Student: The target is a heat shock protein DnaJ domain protein, with this sequence: MQQKKLSPENVYKASRILDLGERASLADIKNRYRKLIKSWHPDKCNDKPEQCREKTKEITWAYEIIVSYCNNYLYSFKKDDIVNNLPVDIQMKERWKKQFMDGHFSL

The starting design is an 81-residue minibinder: NRRKRLRKELRIQYRLLVRLDDILDGGDDNVDEIKKILKDVKDEDPEIGEELYKLVVEEAPSVEDAVDEVAKKYVRTMIAL

Structure prediction before any mutation:
């Protein structure tokens, strides 16, 4: 059983176990975790109990590492960084407004 | 006998987890539906149902926390199997 240790190697490994993309919100991470543990349906685990135990331990280890990573994450509050880390719909609205501030369309 | 009990717990916990997760994904706290789910679980097994009722209603402050706690319990039961 791998130790719960926050390290670059463990964070990357955990991200691959959960099949996270390069960017994910905490909500996405939690939803992914729940989908993975639900994929190990009780009926499958009656047939393959050792496999279910090992997979569930692996998935749970990965989730705990990622939660630790998120809880210790240093967010940037530089003005230019903020817009890039907002939800996509808000980012699109902000970039739309910015188009009217540049070029020939000035107010 | 112990394994049989754990398998029953696992099925009930799974059903509760799936239904609560669906409520969470829907975006509203549908308390009436949560009550129905908990009643169904308690009708199937009063002891397991009472334990899950305490976890969901008494200990968790929200649907999201309830889902997280039921998921933890499901994982523990799975590992014990």
């Amino acid at each position: 059983m791998q130790q719960k240790k926050l390290s670059p190697e463990n964070v990357y490994k955990a991200s691959r176990i959960l099949d996270l993309g390069e960017r994910a919100s905490l909500a996405d991470i939690k939803n992914r975790y729940r989908k993975l543990i639900k994929s190990w349906h009780p009926d499958k685990c009656n047939d393959k109990p050792e496999q279910c135990r090992e997979k569930t331990k692996e998935i749970t280890w990965a989730y705990e590492i990622i939660v630790s990573y998120c809880n210790n994450y240093l967010y940037s509050f530089k003005k230019d960084d903020i817009v890039n880390n907002l939800p996509v719909d808000i980012q699109m609205k902000e970039r739309w407004k910015k188009q009217f501030m540049d070029g020939h369309f000035s107010l | 006998n112990r394994r049989k009990r754990l398998r029953k717990e696992l099925r009930i916990q799974y059903r509760l987890l799936v239904r609560l997760d669906d409520i969470l994904d829907g975006g509203d706290d549908n308390v009436d539906e949560i009550k129905k789910i908990l009643k169904d679980v308690k009708d199937e097994d009063p002891e397991i149902g009472e334990e899950l009722y305490k976890l969901v209603v008494e200990e968790a402050p929200s649907v999201e926390d309830a889902v997280d706690e039921v998921a933890k319990k499901y994982v523990r039961t799975m590992i014990a199997l």

How does it sit on the target?

Tutor: All the structures and outcomes we discuss are computed predictions, not measurements. The binder uses helices 1 and 4. On helix 1, L10, Y14, L17 and V18 cover the target's K38, H41 and P42, while D21 forms salt bridges with its R34 and K38. On helix 4, E64 pairs with target K30, and D68 with both K30 and R34. Binder V67, Y74, V75, M78 and I79 lie along a surface that includes target R34, I37, C52, T56 and K57.

Student: Binder I79, on helix 4, rests against target K57. Does the I79E mutant hold on more tightly?

Tutor: The prediction is yes, and it becomes the reference, the design we build on and compare against. E79 still lies against K57, and an acid probably suits that positive neighborhood. Other contacts shift too: binder D68 trades its salt bridge to target K30 for a hydrogen bond to Y63.

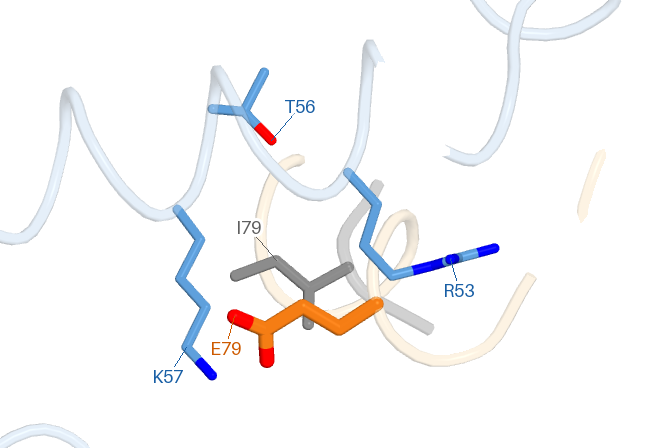
I79E beside target R53, T56 and K57, with the old side chain gray, the new one orange and target residues blue. Throughout, dashed lines are the polar contacts of just the one model drawn; the discussion ignores those that don't recur across predictions.

Student: Nearby, binder V75 touches target T56. What happens to affinity with V75N?

Tutor: Predicted affinity falls sharply, and no reliable bound arrangement emerges. Asparagine probably pays a price for shedding water in a spot that suits a nonpolar side chain.

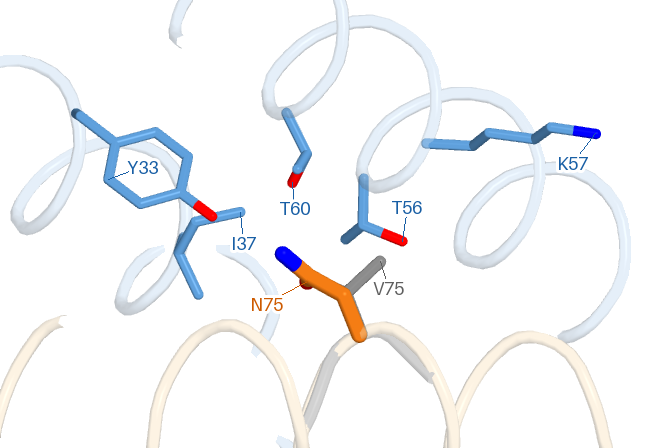
V75N laid onto the reference's pose, with target Y33, I37, T56, K57 and T60.

Student: K72, on binder helix 4, forms a salt bridge with the target's E64. Is K72N neutral for binding?

Tutor: No, it's predicted to be detrimental. N72 hydrogen-bonds to target Y33, but that apparently cannot repay the loss of the charge pair and of binder contacts from D68 to target Y63 and from A71 to Y33.

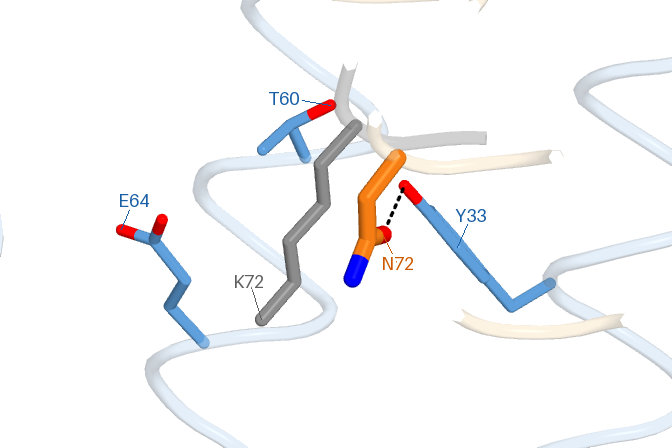
K72N with target Y33, T60 and E64.

Student: L10, on binder helix 1, only grazes target P42 in the reference. Does L10A tighten the hold?

Tutor: Seemingly not; the predicted grip loosens greatly, and the binder's placement becomes uncertain. So faint a contact hardly explains that. Perhaps leucine's bulk also supports the binder's own helices.

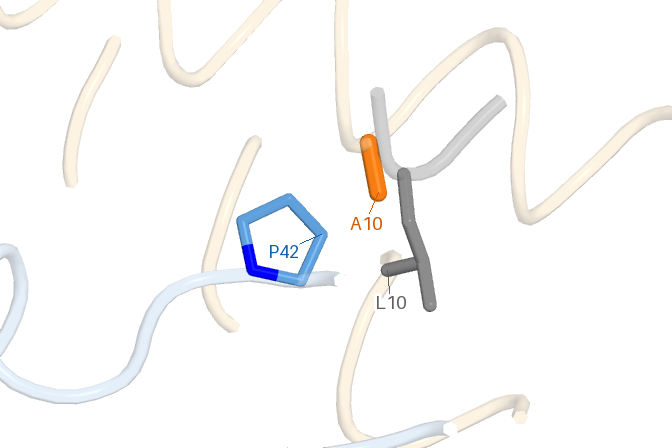
L10A with target P42.

Student: A71, on binder helix 4, touches target Y33. How does affinity respond to A71Y?

Tutor: Computed affinity rises, so A71Y joins I79E in the reference. The ring reaches across target R34, I37 and K38, plausibly filling space that alanine leaves empty. Nearby salt bridges rearrange: target R34 swaps binder D21 for E64, and binder D68 regains target K30.

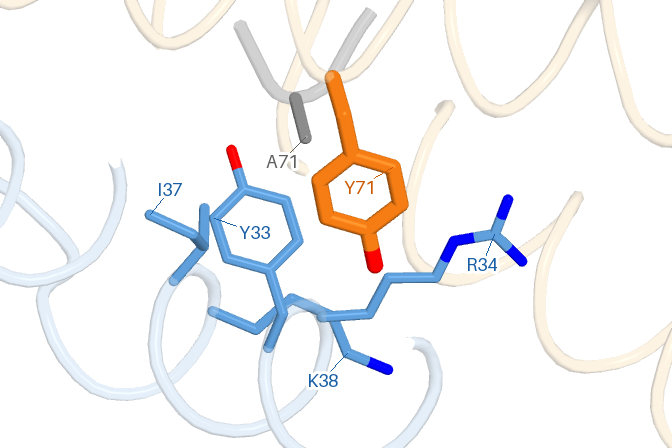
A71Y with target Y33, R34, I37 and K38.

Student: The binder's E64, on helix 4, now pairs with target K30 and R34. Is E64D a neutral change?

Tutor: No, it's modelled as detrimental. Aspartate keeps both salt bridges, so the contacts don't explain the drop. Its shorter reach may make the pairing less comfortable.

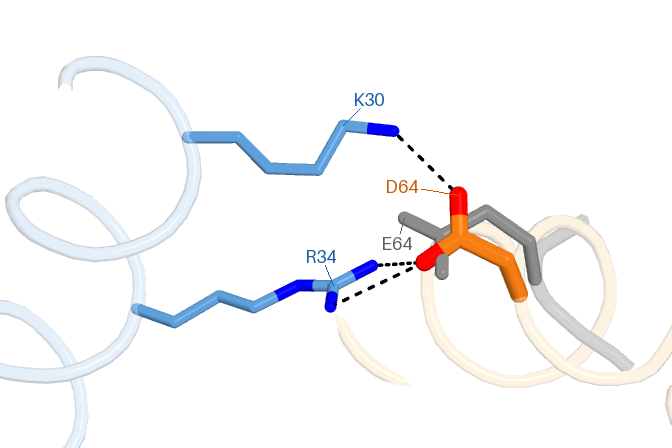
E64D with target K30 and R34.

Student: L24, on binder helix 1, just brushes target R34. Does L24E bind more tightly?

Tutor: Seemingly not; its predicted grip stays similar, and leucine is kept. Target R34 gains salt bridges to binder E24 and D21 but loses the one to E64. The acids may simply be competing for one arginine.

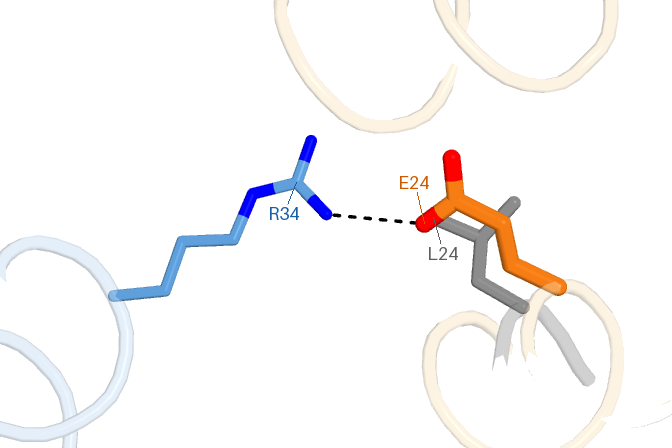
L24E with target R34.

Student: Binder E79 lies against target K57. What does E79D do to affinity?

Tutor: Predicted affinity holds steady, and E79 stays. Aspartate makes a salt bridge with K57, but such pairs often gain little when exposed to water. Either acid seems to serve here.

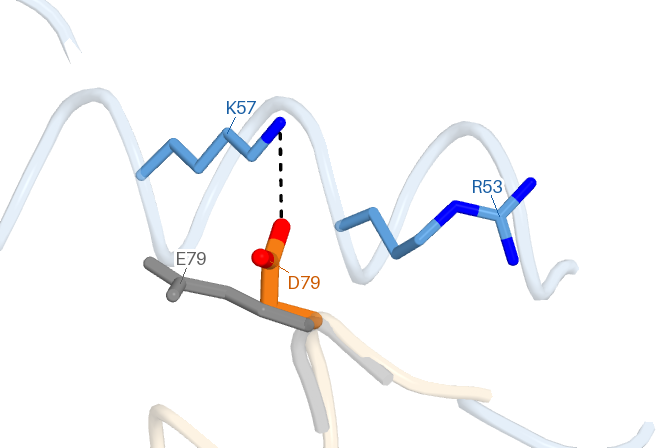
E79D with target R53 and K57.

Student: Y14, on binder helix 1, leans on target K38 and H41 and hydrogen-bonds to the K38 backbone. Is Y14Q neutral?

Tutor: No, it's expected to weaken binding. Glutamine still touches both residues but loses the hydrogen bond. That loss, or giving up a rigid ring, may be responsible.

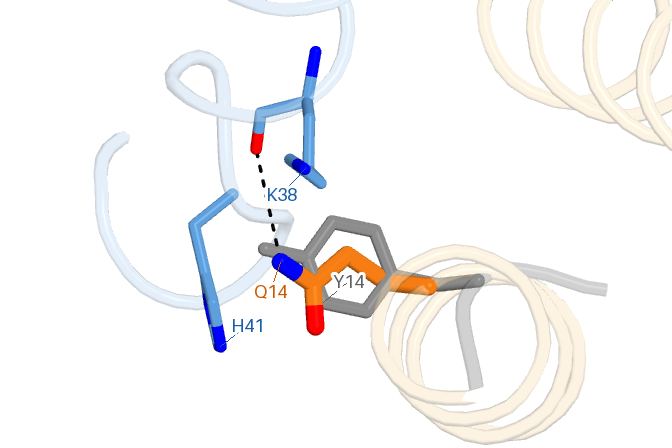
Y14Q with target K38 and H41.

Student: D68, on binder helix 4, has salt bridges to target K30 and R34. Does D68N hold on more firmly?

Tutor: Seemingly not; its modelled grip is far looser. Asparagine manages only a hydrogen bond to R34. Since the two side chains are nearly the same size and shape, the missing negative charge is the likely cause.

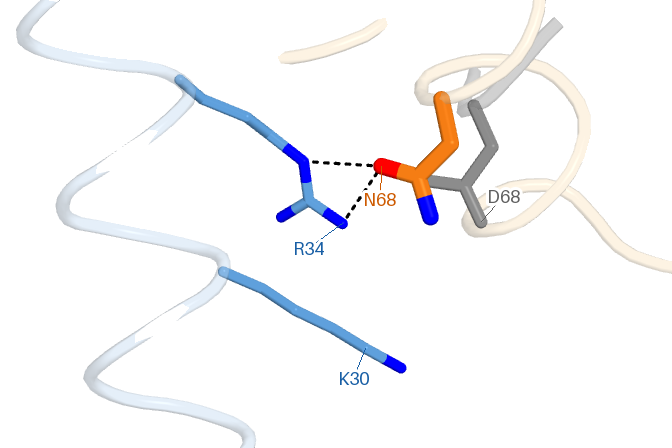
D68N with target K30 and R34.

Student: Back to binder Y14, with its backbone hydrogen bond and its packing against target K38 and H41. What happens to affinity with Y14H?

Tutor: Predicted affinity rises, and Y14H enters the reference. Histidine preserves the packing and the bond to the K38 backbone, while binder V75 loses touch with target T56. The contacts don't explain the gain, but a smaller ring may make that bond with an easier fit.

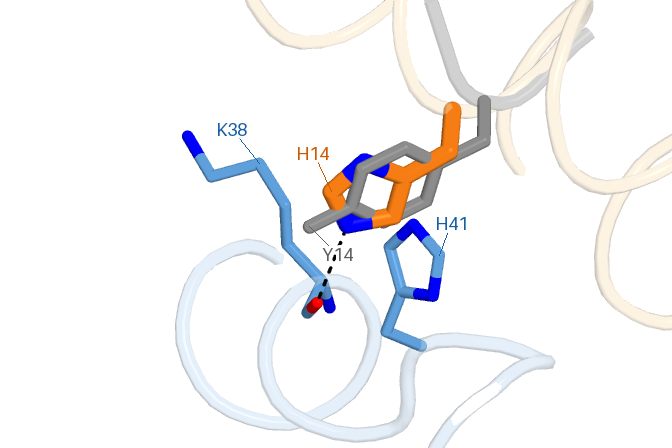
Y14H with target K38 and H41.

Student: Binder E64 still pairs with target K30 and R34. Is E64D neutral in this reference?

Tutor: No, it's again predicted to be detrimental, although both salt bridges survive and a hydrogen bond involving backbone forms with R34. The repeat suggests that glutamate's length matters in a way these contacts don't reveal.

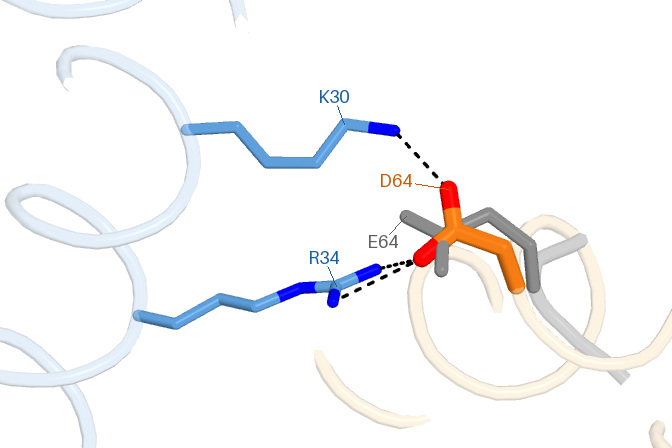
E64D with target K30 and R34.

Student: L52, on binder helix 3, has no lasting contact with the target. Does L52I strengthen the hold?

Tutor: Seemingly not; the computed grip loosens. Isoleucine has no stable target contact either, so the cause is probably indirect. Branching closer to the backbone could disturb the binder's own packing.

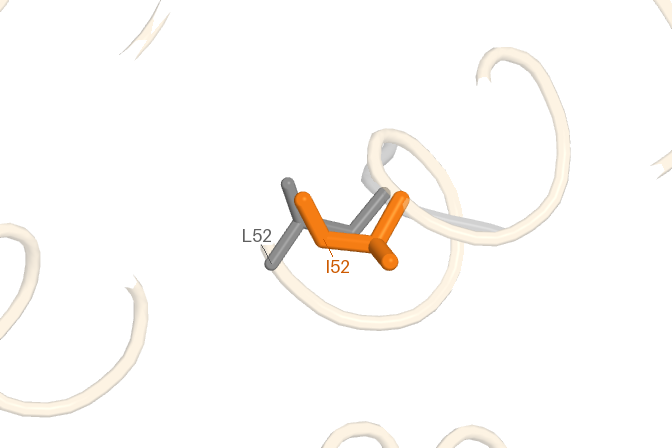
L52I, with no target residue near enough to draw.

Student: Binder Y71 lies over target R34 and I37. What happens to affinity when Y71L is introduced?

Tutor: Modelled affinity falls steeply. Leucine touches target Y33, R34 and I37, but R34 loses its salt bridges to binder E64 and D68, pairing with D21 instead. The tyrosine ring may help hold that arginine toward the helix 4 acids.

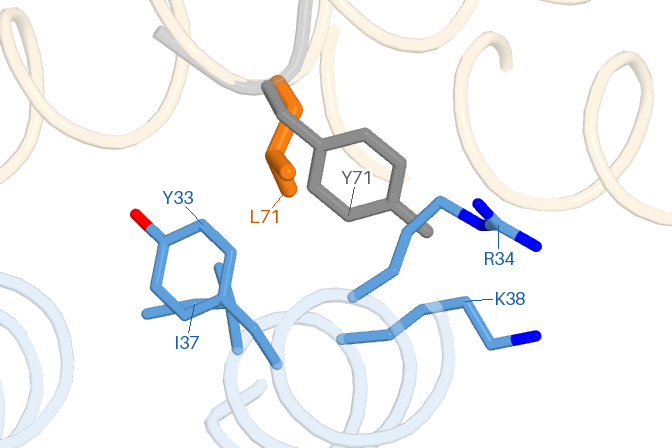
Y71L with target Y33, R34, I37 and K38.

Student: L17, on binder helix 1, makes no consistent target contact in this reference. Is L17F neutral for binding?

Tutor: No, it's predicted to be highly detrimental, with no dependable pose to inspect. Because L17 touches target K38 in the starting design, it sits near the interface, where a bulkier ring might crowd its neighbors.

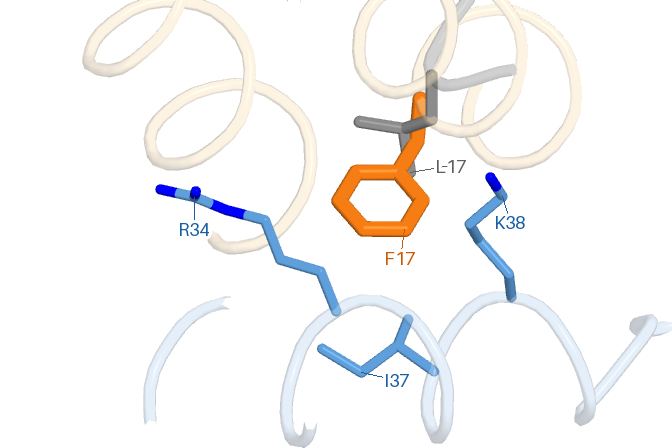
L17F with target R34, I37 and K38.

Student: Binder V75 now nestles against target I37 and T60. Does V75T grip more tightly?

Tutor: Seemingly not; the predicted hold weakens. Threonine keeps I37 and exchanges T60 for T56. It has valine's shape with a hydroxyl replacing a methyl, so, as with asparagine, polarity is the likely problem.

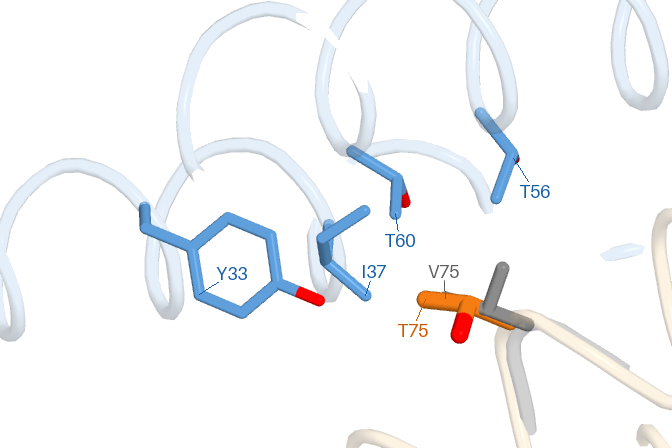
V75T with target Y33, I37, T56 and T60.

Student: Binder L10 sits against target P42 in this reference. How does L10P affect affinity?

Tutor: Expected affinity drops a long way. Proline still touches P42, while contacts shift near the binder's C terminus, where L81 leaves target P49. Proline lacks the backbone hydrogen that helices rely on, so it probably distorts helix 1.

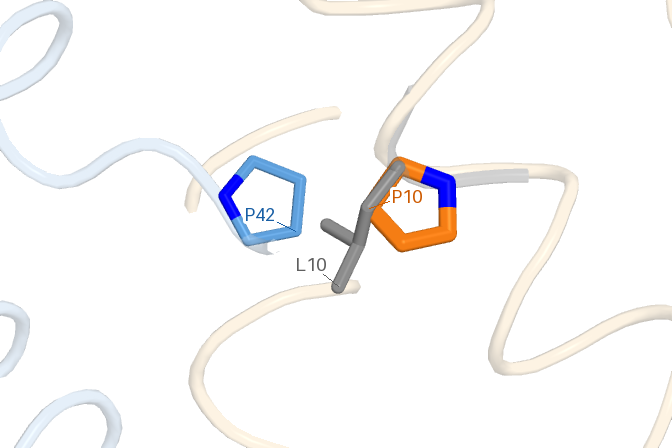
L10P with target P42.

Student: Is L10D, replacing that same leucine against target P42, a neutral substitution?

Tutor: No, it's computed to be severely detrimental, and the binder can't be placed with confidence. A short, charged side chain is presumably a poor partner for the nonpolar ring of P42. Alanine, proline and aspartate all lack leucine's hydrophobic reach.

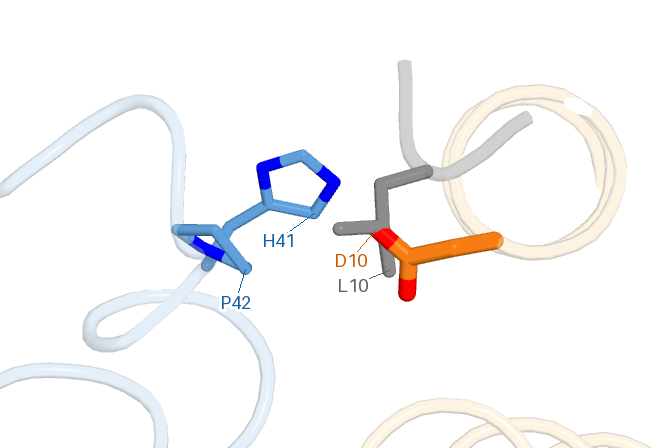
L10D with target H41 and P42.

Student: Which design comes out best overall?

Tutor: The Y14H/A71Y/I79E mutant, which is predicted to bind far better than the starting design and has a confidently modelled interface. Its sequence is: NRRKRLRKELRIQHRLLVRLDDILDGGDDNVDEIKKILKDVKDEDPEIGEELYKLVVEEAPSVEDAVDEVYKKYVRTMEAL

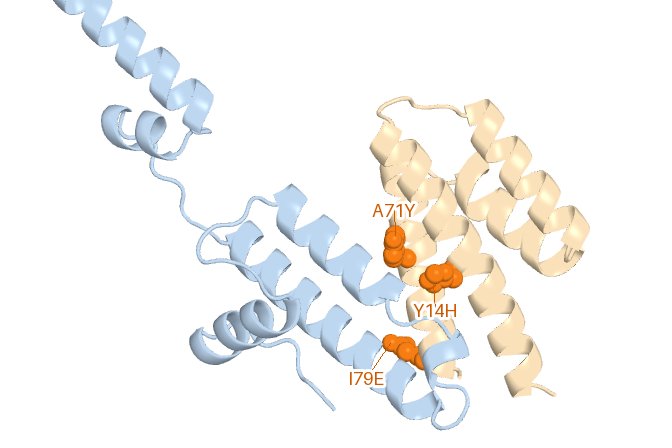
The whole final complex, with the target pale blue, the binder pale orange and the Y14H/A71Y/I79E side chains as orange spheres.

Student: So what does this target want from a binder?

Tutor: The predictions favor acids facing target K30 and R34, with glutamate at binder position 64 and aspartate at 68, and either acid at 79 beside target K57. They favor tyrosine at 71 over target R34 and I37, and a hydrogen-bonding ring at 14, preferably histidine, reaching the target's K38 backbone. Nonpolar side chains suit the neighboring patches: leucine at 10 against target P42, and valine at 75 against target I37 and T60. Binder Y74 and M78 add packing, and R7 and R11 meet target N46 and D43, though no mutant tests them.

The predictions argue against neutralizing binder D68 or K72, shortening E64, making position 75 polar, removing the rings at 14 and 71, or putting a small, charged or helix-breaking residue at 10. They also favor keeping L17 and L52, despite their lack of steady target contact, and show no benefit from another acid at 24.